# Shaping a minibinder for a Legionella N-acyltransferase

The target is an N-acyltransferase (NAT) from Legionella, possibly one domain of the full protein. Its binding site is a set of strands and neighbouring loops, with both hydrophobic and acidic side chains.

Target sequence: MKLRLAEPKDSLAILHWRNDPHSRAMSRDQKHIDEVSHNLWFEKLLQNPKRLLLIGEMMDEAVGMVRFDQLINGTTWEVSIALAPQFRGQGLSKKLLEKSLNYFHSKYSEAVILAEIKQSNVPSRKLFESLGFQYVSTQGDILCFSYEEAYA

Starting 84-residue helical binder: MPPLTPEERERLQAILRRLIAEMVRADIEYERADKEGRRAFARRIARLYTRALEVAYRLNDGDDEEYSNEEIYRMFLAVRRRYQ

This is the structural model for those sequences.
Amino acid sequence: MKLRLAEPKDSLAILHWRNDPHSRAMSRDQKHIDEVSHNLWFEKLLQNPKRLLLIGEMMDEAVGMVRFDQLINGTTWEVSIALAPQFRGQGLSKKLLEKSLNYFHSKYSEAVILAEIKQSNVPSRKLFESLGFQYVSTQGDILCFSYEEAYA
Amino acid sequence: MPPLTPEERERLQAILRRLIAEMVRADIEYERADKEGRRAFARRIARLYTRALEVAYRLNDGDDEEYSNEEIYRMFLAVRRRYQ
């Protein structure tokens, strides 16, 4: 698997991944996203240094994305992951997330990463726990996990 | 959960403002610290932030628009600017 920064050409694929019924059911925001709203959001994301969007590729095909959003300056960020639907159930999420965490920490070695996961999203909980994320708190039906690179 | 009284709401808003002020002070110390100090301050900021999210959840009372993640960051920036 190769990792790259997102580019303008990725817009439609990312829209499909965000609107996929499985992704929406497992996320905090379950609303369908229209193309106009997505295009504005994506243009802003690509220009925003407080957001990092990475694309995983296999054989020149995009298989998924990992996004990091700054919550508090360079010290605290939030991470989210989505696979293209056809690549689910193949163990690619762990590899994609692991490579993305390594890339992120090459840029922000002292940062803490948070993940907010619906309590019902058992696969995501297991994924993040398998990479060393640890439970911190609960807000309604949302679990918050944290991660930091201990041996930077 | 019972609705917040005006007095309970004011107390939670004061707690949120204090947590934000503590995050700002820790952020200033983060910028001055060496590598090991930076990790400690980053952990402190993250703990303060998750406590702020818990307070915001109670204040929002099922409506996450008033004290969203974006609003908390906006409040942080407003306080942070006072130190420039």
């Amino acid at each position: 698997m190769k990792l790259r920064l997102a580019e303008p050409k990725d817009s439609l694929a990312i829209l499909h991944w965000r609107n996929d019924p499985h992704s929406r059911a497992m996320s905090r925001d379950q609303k369908h996203i229209d193309e106009v709203s997505h295009n504005l959001w994506f243009e802003k994301l690509l220009q925003n240094p407080k957001r990092l969007l990475l694309i995983g590729e296999m054989m020149d095909e995009a298989v998924g994305m990992v996004r990091f959003d700054q919550l508090i300056n360079g010290t605290t960020w939030e991470v989210s992951i989505a696979l293209a639907p056809q690549f689910r159930g193949q163990g690619l999420s762990k590899k994609l997330l692991e490579k993305s965490l390594n890339y992120f920490h090459s840029k922000y070695s002292e940062a803490v990463i948070l993940a907010e996961i619906k309590q019902s999203n058992v696969p995501s909980r297991k994924l993040f726990e398998s990479l060393g994320f640890q439970y911190v708190s609960t807000q309604g039906d949302i679990l918050c996990f944290s991660y930091e690179e201990a041996y930077a | 959960m019972p609705p917040l009284t005006p007095e309970e709401r004011e107390r939670l808003q004061a707690i949120l403002r204090r947590l934000i002020a503590e995050m700002v002070r820790a952020d200033i110390e983060y910028e001055r610290a060496d590598k090991e100090g930076r990790r400690a301050f980053a952990r402190r900021i993250a703990r303060l932030y998750t406590r702020a999210l818990e307070v915001a959840y109670r204040l929002n009372d099922g409506d996450d628009e008033e004290y969203s993640n974006e609003e908390i960051y906006r409040m942080f920036l407003a306080v942070r600017r006072r130190y420039q």

Every structure and binding outcome here is a model's prediction, and none is a measurement.

Initially, binder helix 2 runs across the target's I72, V112, L114 and V136, while helices 1 and 3 meet the stretch from L71 to T75. Each variant changes the binder and is compared with the working design, the best so far.

## The strand face and its acidic residues

Q: What happens when helix 2 takes Y49W and L53Y?

A: The variant ranks far worse. Binder Y49 originally rests on the target's L71, I72 and L114, and L53 on its Q139. With both enlarged, no reliable pose emerges, so crowding is only a guess.

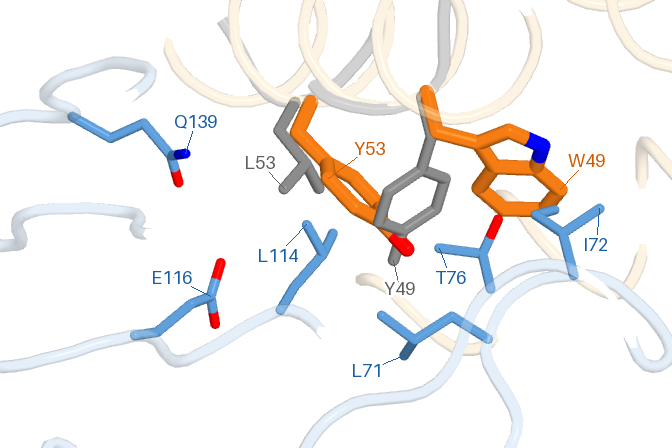
Y49W and L53Y overlaid on the earlier pose near target L71, I72, L114 and Q139, with old side chains gray, new ones orange and target residues blue. These views use one predicted model apiece and draw its polar contacts as dashes; some don't hold up in repeat predictions, and the text doesn't count them.

Q: How do D27N, K35R and E66P fare?

A: They score above the starting design and are carried forward. In helix 2, R35 lies against the target's E110, which lysine only grazed; arginine's broad, positive tip plausibly suits this acid. N27 in helix 1 gives up aspartate's hydrogen bond to target N73, and loop residue P66 makes no lasting contact. Binder Y30 gains a hydrogen bond to the backbone of target G74.

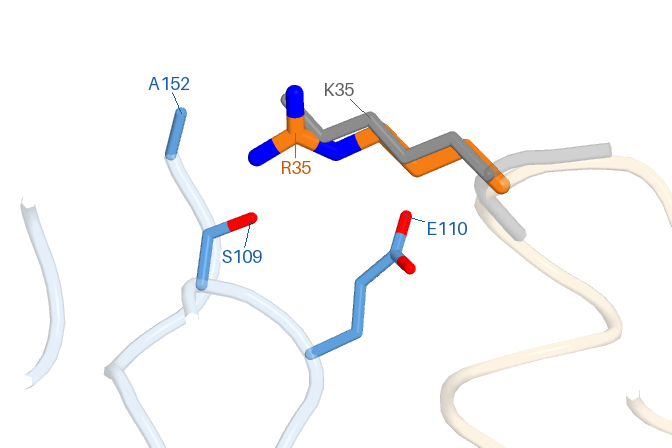
K35R beside target S109 and E110.

Q: What comes of Q13E, R35G and L77Q?

A: This variant ranks worse. Glycine removes the contact with target E110 and may loosen helix 2, while binder R39 loses its hydrogen bond to the backbone of target E149. Positions 13 and 77 have little or no target contact, making R35G the likeliest cause.

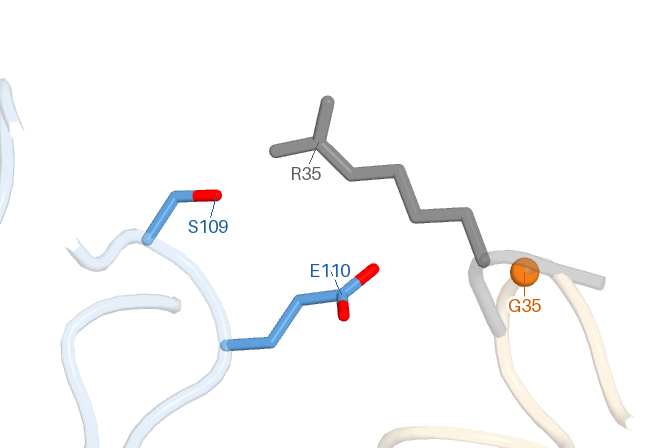
R35G next to target S109 and E110.

Q: How does the binder respond to Y57F and N69K?

A: It ranks better, and both changes join the working design. F57 covers the target's Q139 and G140 as tyrosine did. In helix 3, N69 leaned on target L71, whereas K69 forms salt bridges with target E78 and E116. That pairing probably outweighs the nearby positive charge of target R28.

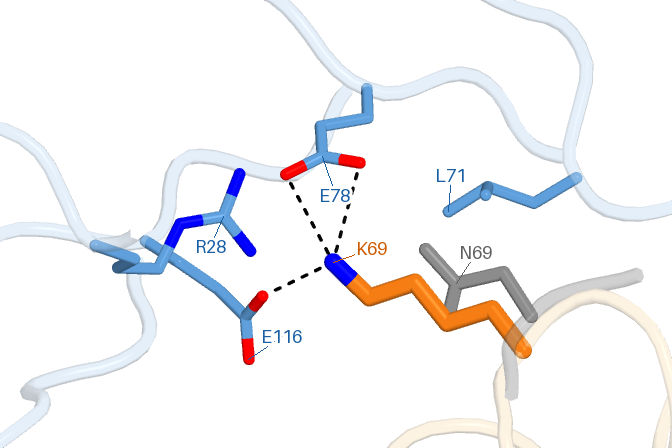
N69K among target R28, L71, E78 and E116.

Q: What about T50V, F57Y and K69P?

A: Together they score below the working design. V50 and Y57 keep their predecessors' partners, but P69 cannot form the salt bridges to target E78 and E116, and proline can disturb a helix. Binder R38 also loses its salt bridge to target E110. Position 69 is the natural suspect.

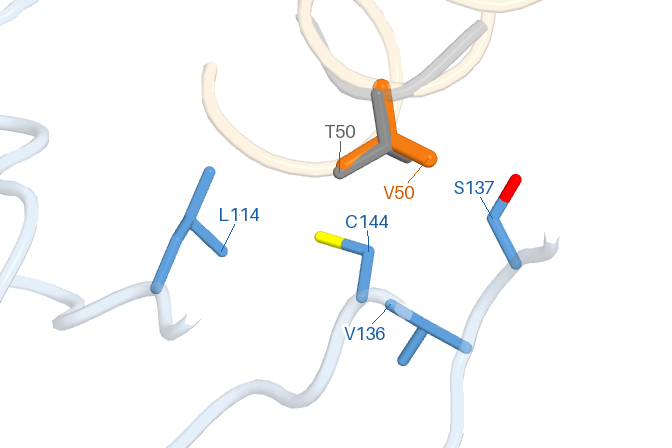
T50V facing target L114 and V136.

## Around the target's I72 to T75

Q: Where do R43N and Y73N leave the design?

A: It ranks worse. Binder R43 had a salt bridge to target E148, which neutral asparagine cannot replace. Binder Y73 lay against target I72 and N73 and hydrogen-bonded to target K50 and N73; its shorter replacement only brushes the surface. Either loss could matter.

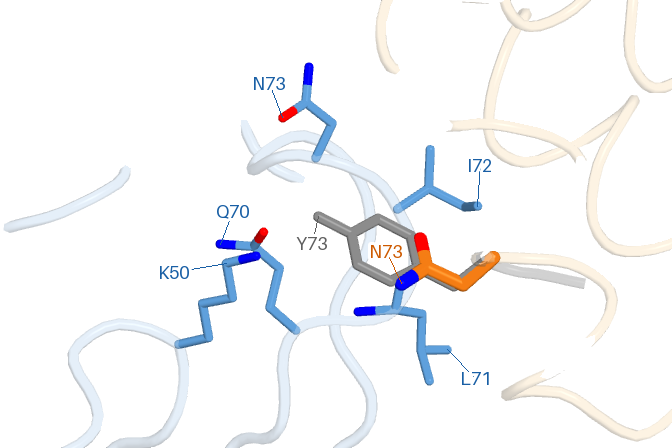
Y73N near target K50, I72 and N73.

Q: What follows from M23N, I45K and Y73F?

A: The variant scores far below the working design. K45 gains hydrogen bonds to target N73 and T75 but abandons isoleucine's hydrophobic contact with target I72. F73 lacks the hydroxyl for tyrosine's hydrogen bonds, and position 23 remains marginal. Binder N27 and Y30 lose their bonds to the target backbone, so the new polar contacts appear a poor trade.

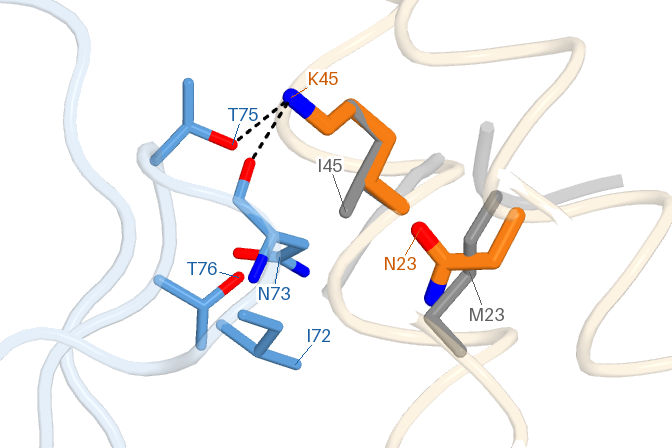
I45K and M23N by target I72, N73 and T75.

Q: How do V24A, A42S and T50V perform?

A: They rank better and enter the working design. S42 keeps alanine's contact with target T75 and adds a hydrogen bond to the backbone of target E110. V50 offers a fully nonpolar side chain to target L114 and V136, while A24 has no lasting contact. Both helix 2 changes may help, and the result suggests that valine was not the problem in the variant with K69P.

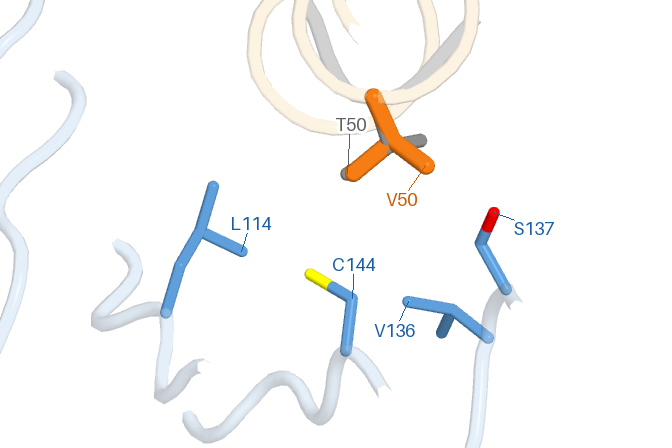
T50V against target L114 and V136.

## Helix 2 and the contacts flanking it

Q: What is the effect of R39H and A46L?

A: This pair ranks far worse. R39 touched target E110 and hydrogen-bonded to the backbone of target S109 and E149; histidine bonds to the backbone of target E148 and A150 instead. L46 adds target T76 and S146 to alanine's contact with V112, yet binder V50 leaves target L114. The larger leucine may prop the helix away from the strands.

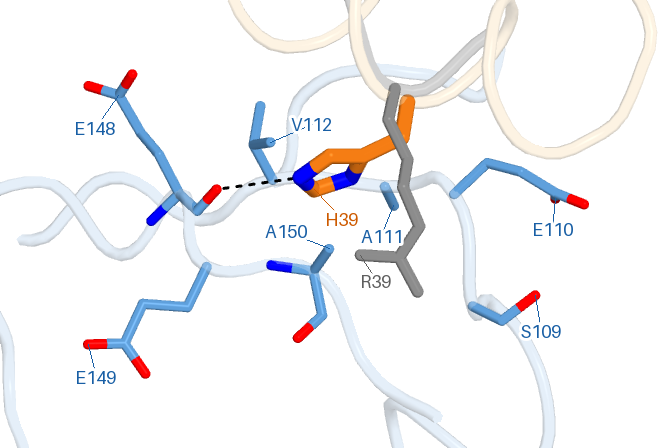
R39H amid target S109, E110, E148, E149 and A150.

Q: What do M23Q, Y30Q and F76Y do?

A: They score far below the working design. Binder M23 and F76 had rested on target I72, while Y30 covered target G74 and T75 and bonded to the G74 backbone. All three positions become more polar, and with no dependable pose the cause stays uncertain.

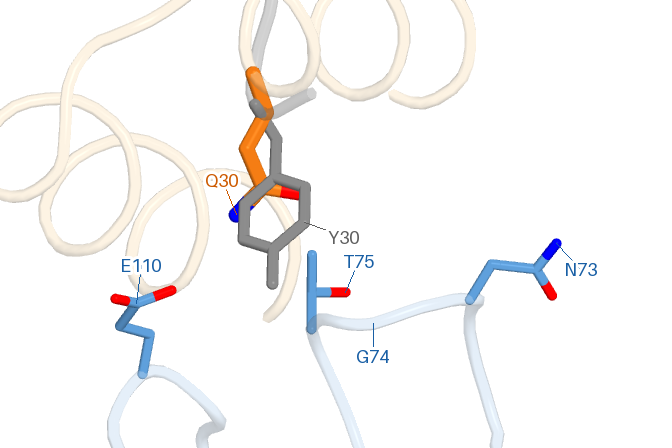
Y30Q superimposed on the earlier pose near target G74 and T75.

Q: How does helix 2 fare with S42N, I45V and L53F?

A: The design ranks far worse. N42 preserves serine's contacts and F53 only skims target Q139. The shorter V45, however, leaves target I72 and T75 for N73. Binder Y30 loses target G74, and K69 its salt bridge to target E78, suggesting that the altered side chains seat the binder less well.

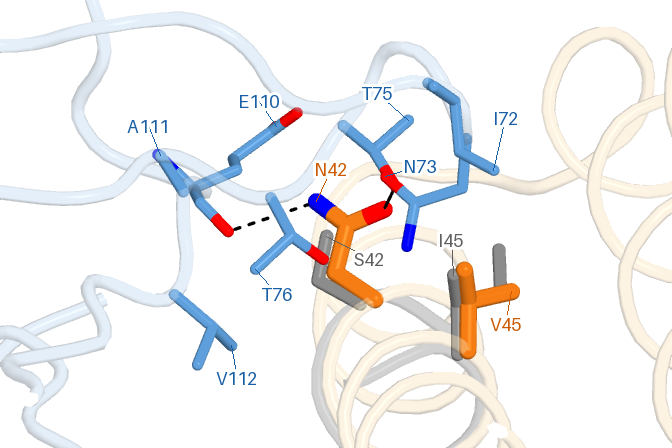
S42N and I45V near target I72, N73, T75 and E110.

## The edges of helices 1 and 3 and the side of helix 2

Q: What happens with M23I and the binder's I72L?

A: The variant ranks about level, so the working design stays. I23 meets target I72 as methionine did, and binder position 72 has no regular target partner in either form. Both hydrophobic swaps seem tolerated.

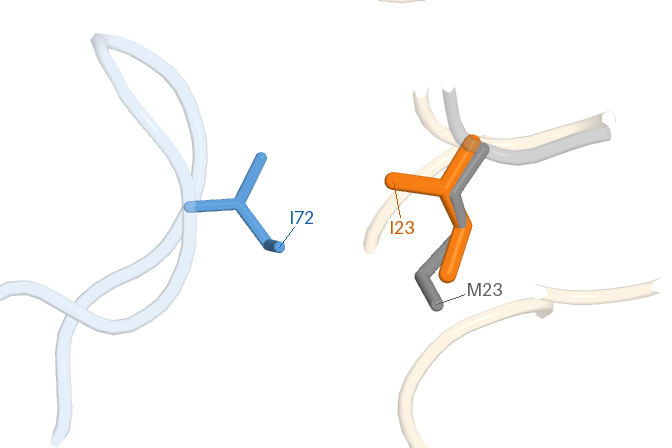
M23I beside target I72.

Q: And with F41L and R74E?

A: Predicted binding is essentially unchanged, and neither is kept. Position 41 in helix 2 and position 74 in helix 3 make no persistent target contact before or after, which may explain why even a charge reversal passes unnoticed.

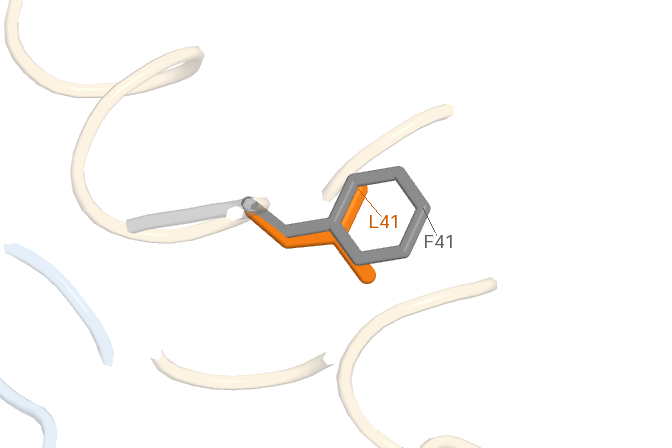
F41L, with no target residue near enough to draw.

Q: How do G37S and F76Y compare?

A: They score below the working design. Position 37 in helix 2 stays clear of the target, and Y76 retains phenylalanine's contact with target I72. An added hydroxyl may be unwelcome there, but the contacts do not explain the drop.

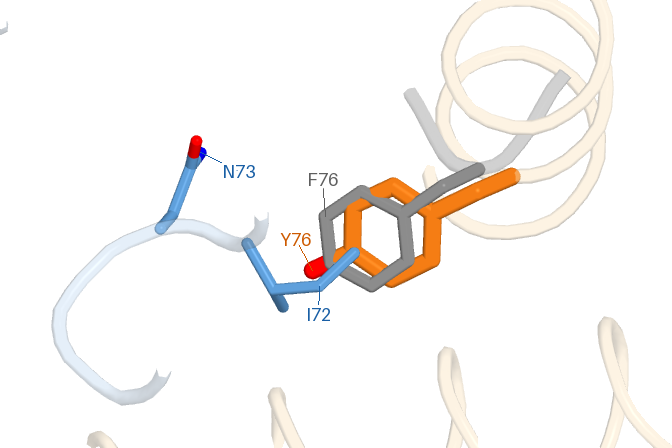
F76Y near target I72 and N73.

Q: What results from R35K, A46G and Y73N?

A: The variant ranks worse, and its pose shifts. K35 loses target E110, G46 scarcely reaches target V112, and binder N73 keeps target I72 but loses tyrosine's hydrogen bond to target N73. Binder R43 gains a salt bridge to target E110, apparently too little to offset three shortened side chains.

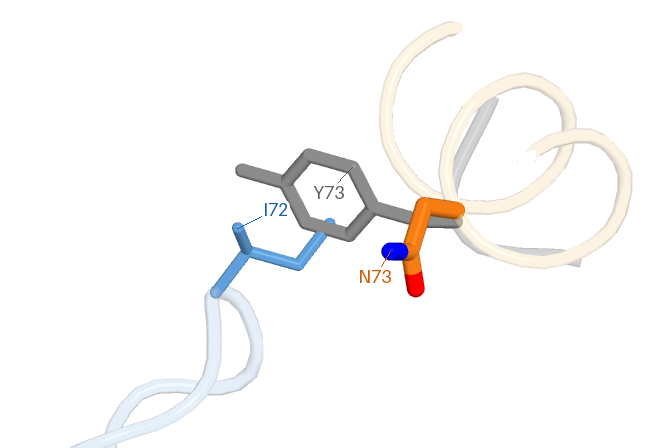
Y73N by target I72, with the old binder overlaid on the new pose.

Q: What is the outcome of Y30K, E65L and F76Y?

A: It scores far below the working design, with no trustworthy pose. Lysine removes the ring that covered target G74 and T75, whereas loop position 65 had no stable contact. Since F76Y costs less in the variant that keeps Y30, this result and the Y30Q variant point toward that tyrosine, without isolating it.

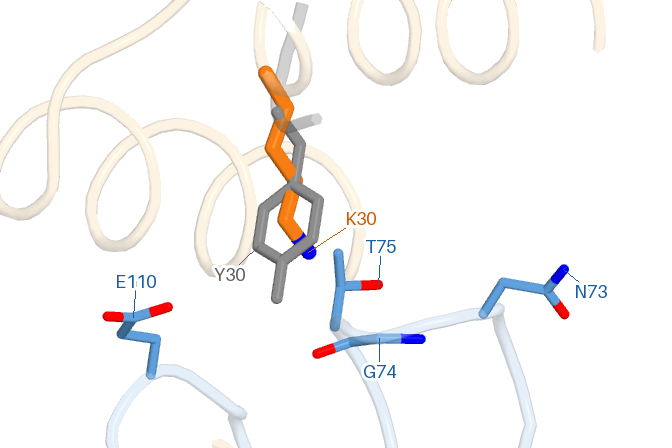
Y30K placed on the earlier pose near target G74 and T75.

## The contacts at the target's E110 and I72

Q: How do R35F, R43M and F76H turn out?

A: They rank worse. The new side chains still touch target E110, E148 and I72, respectively, but two positive charges are gone and histidine is a more polar partner for isoleucine. Binder R47 takes over the salt bridge to target E148. Keeping a contact seems insufficient when its chemistry changes.

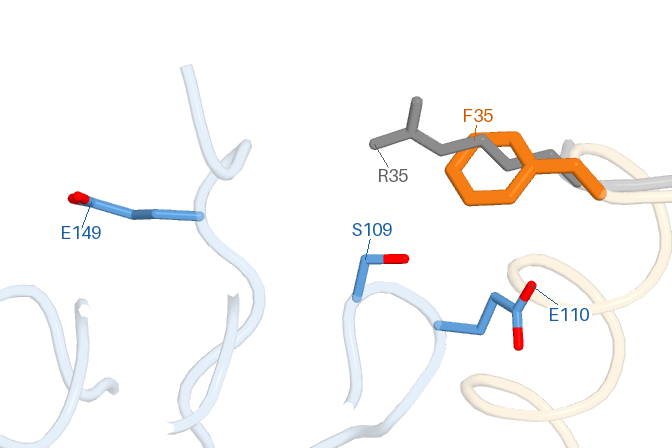
R35F beside target E110 and E149.

Q: What do R35G, S42A and F76M bring?

A: The result ranks far worse. G35 gives up target E110, and A42 cannot make serine's hydrogen bond to that residue's backbone. M76 still touches target I72, though without a ring. Binder N27, R39 and Y73 also lose hydrogen bonds, so the cost is probably shared.

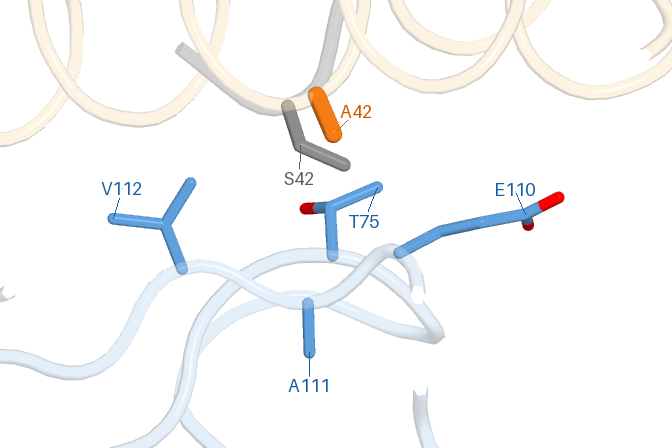
S42A near target T75 and E110.

## The whole interface

The best design is the one reached with V24A, A42S and T50V, which also carries D27N, K35R, E66P, Y57F and N69K. It ranks far better than the start, and its interface is predicted with confidence.

Final sequence: MPPLTPEERERLQAILRRLIAEMARANIEYERADREGRRAFSRRIARLYVRALEVAFRLNDGDDEPYSKEEIYRMFLAVRRRYQ

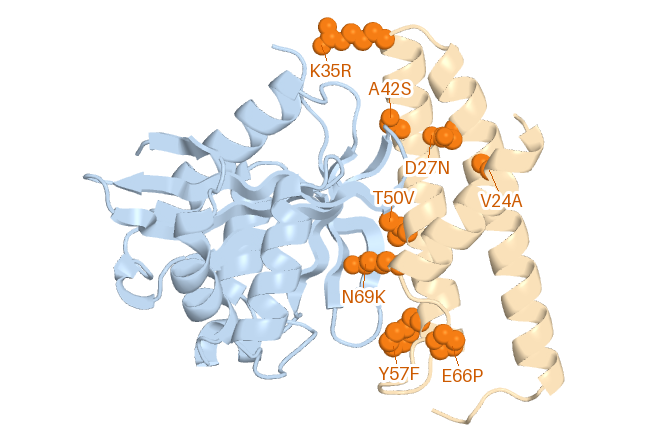
The final complex, with the target pale blue, the binder pale orange and side chains that differ from the start as orange spheres.

Because changes came in groups, what this target wants from a binder is inferred from combinations. The predictions favor a close hydrophobic fit: binder I45 and F76 on target I72, a small A46 over target V112, and Y49 and V50 on target L114. They also favor tyrosines at binder positions 30 and 73, which both cover and hydrogen-bond to the target's N73 to T75 loop, and a small hydrogen-bond donor, S42, facing the backbone of target E110.

Around this core they favor positive side chains opposite the target's acids: R35, R38 and R39 at E110, R43 at E148, and K69 at E78 and E116. Conservative swaps at binder positions 23, 41 and 72, and a charge reversal at 74, appear tolerated. Predicted binding falls in variants that strip the interface's positive charges, replace either loop-binding tyrosine, depart from I45 or F76, or add bulk at 46, 49 and 53.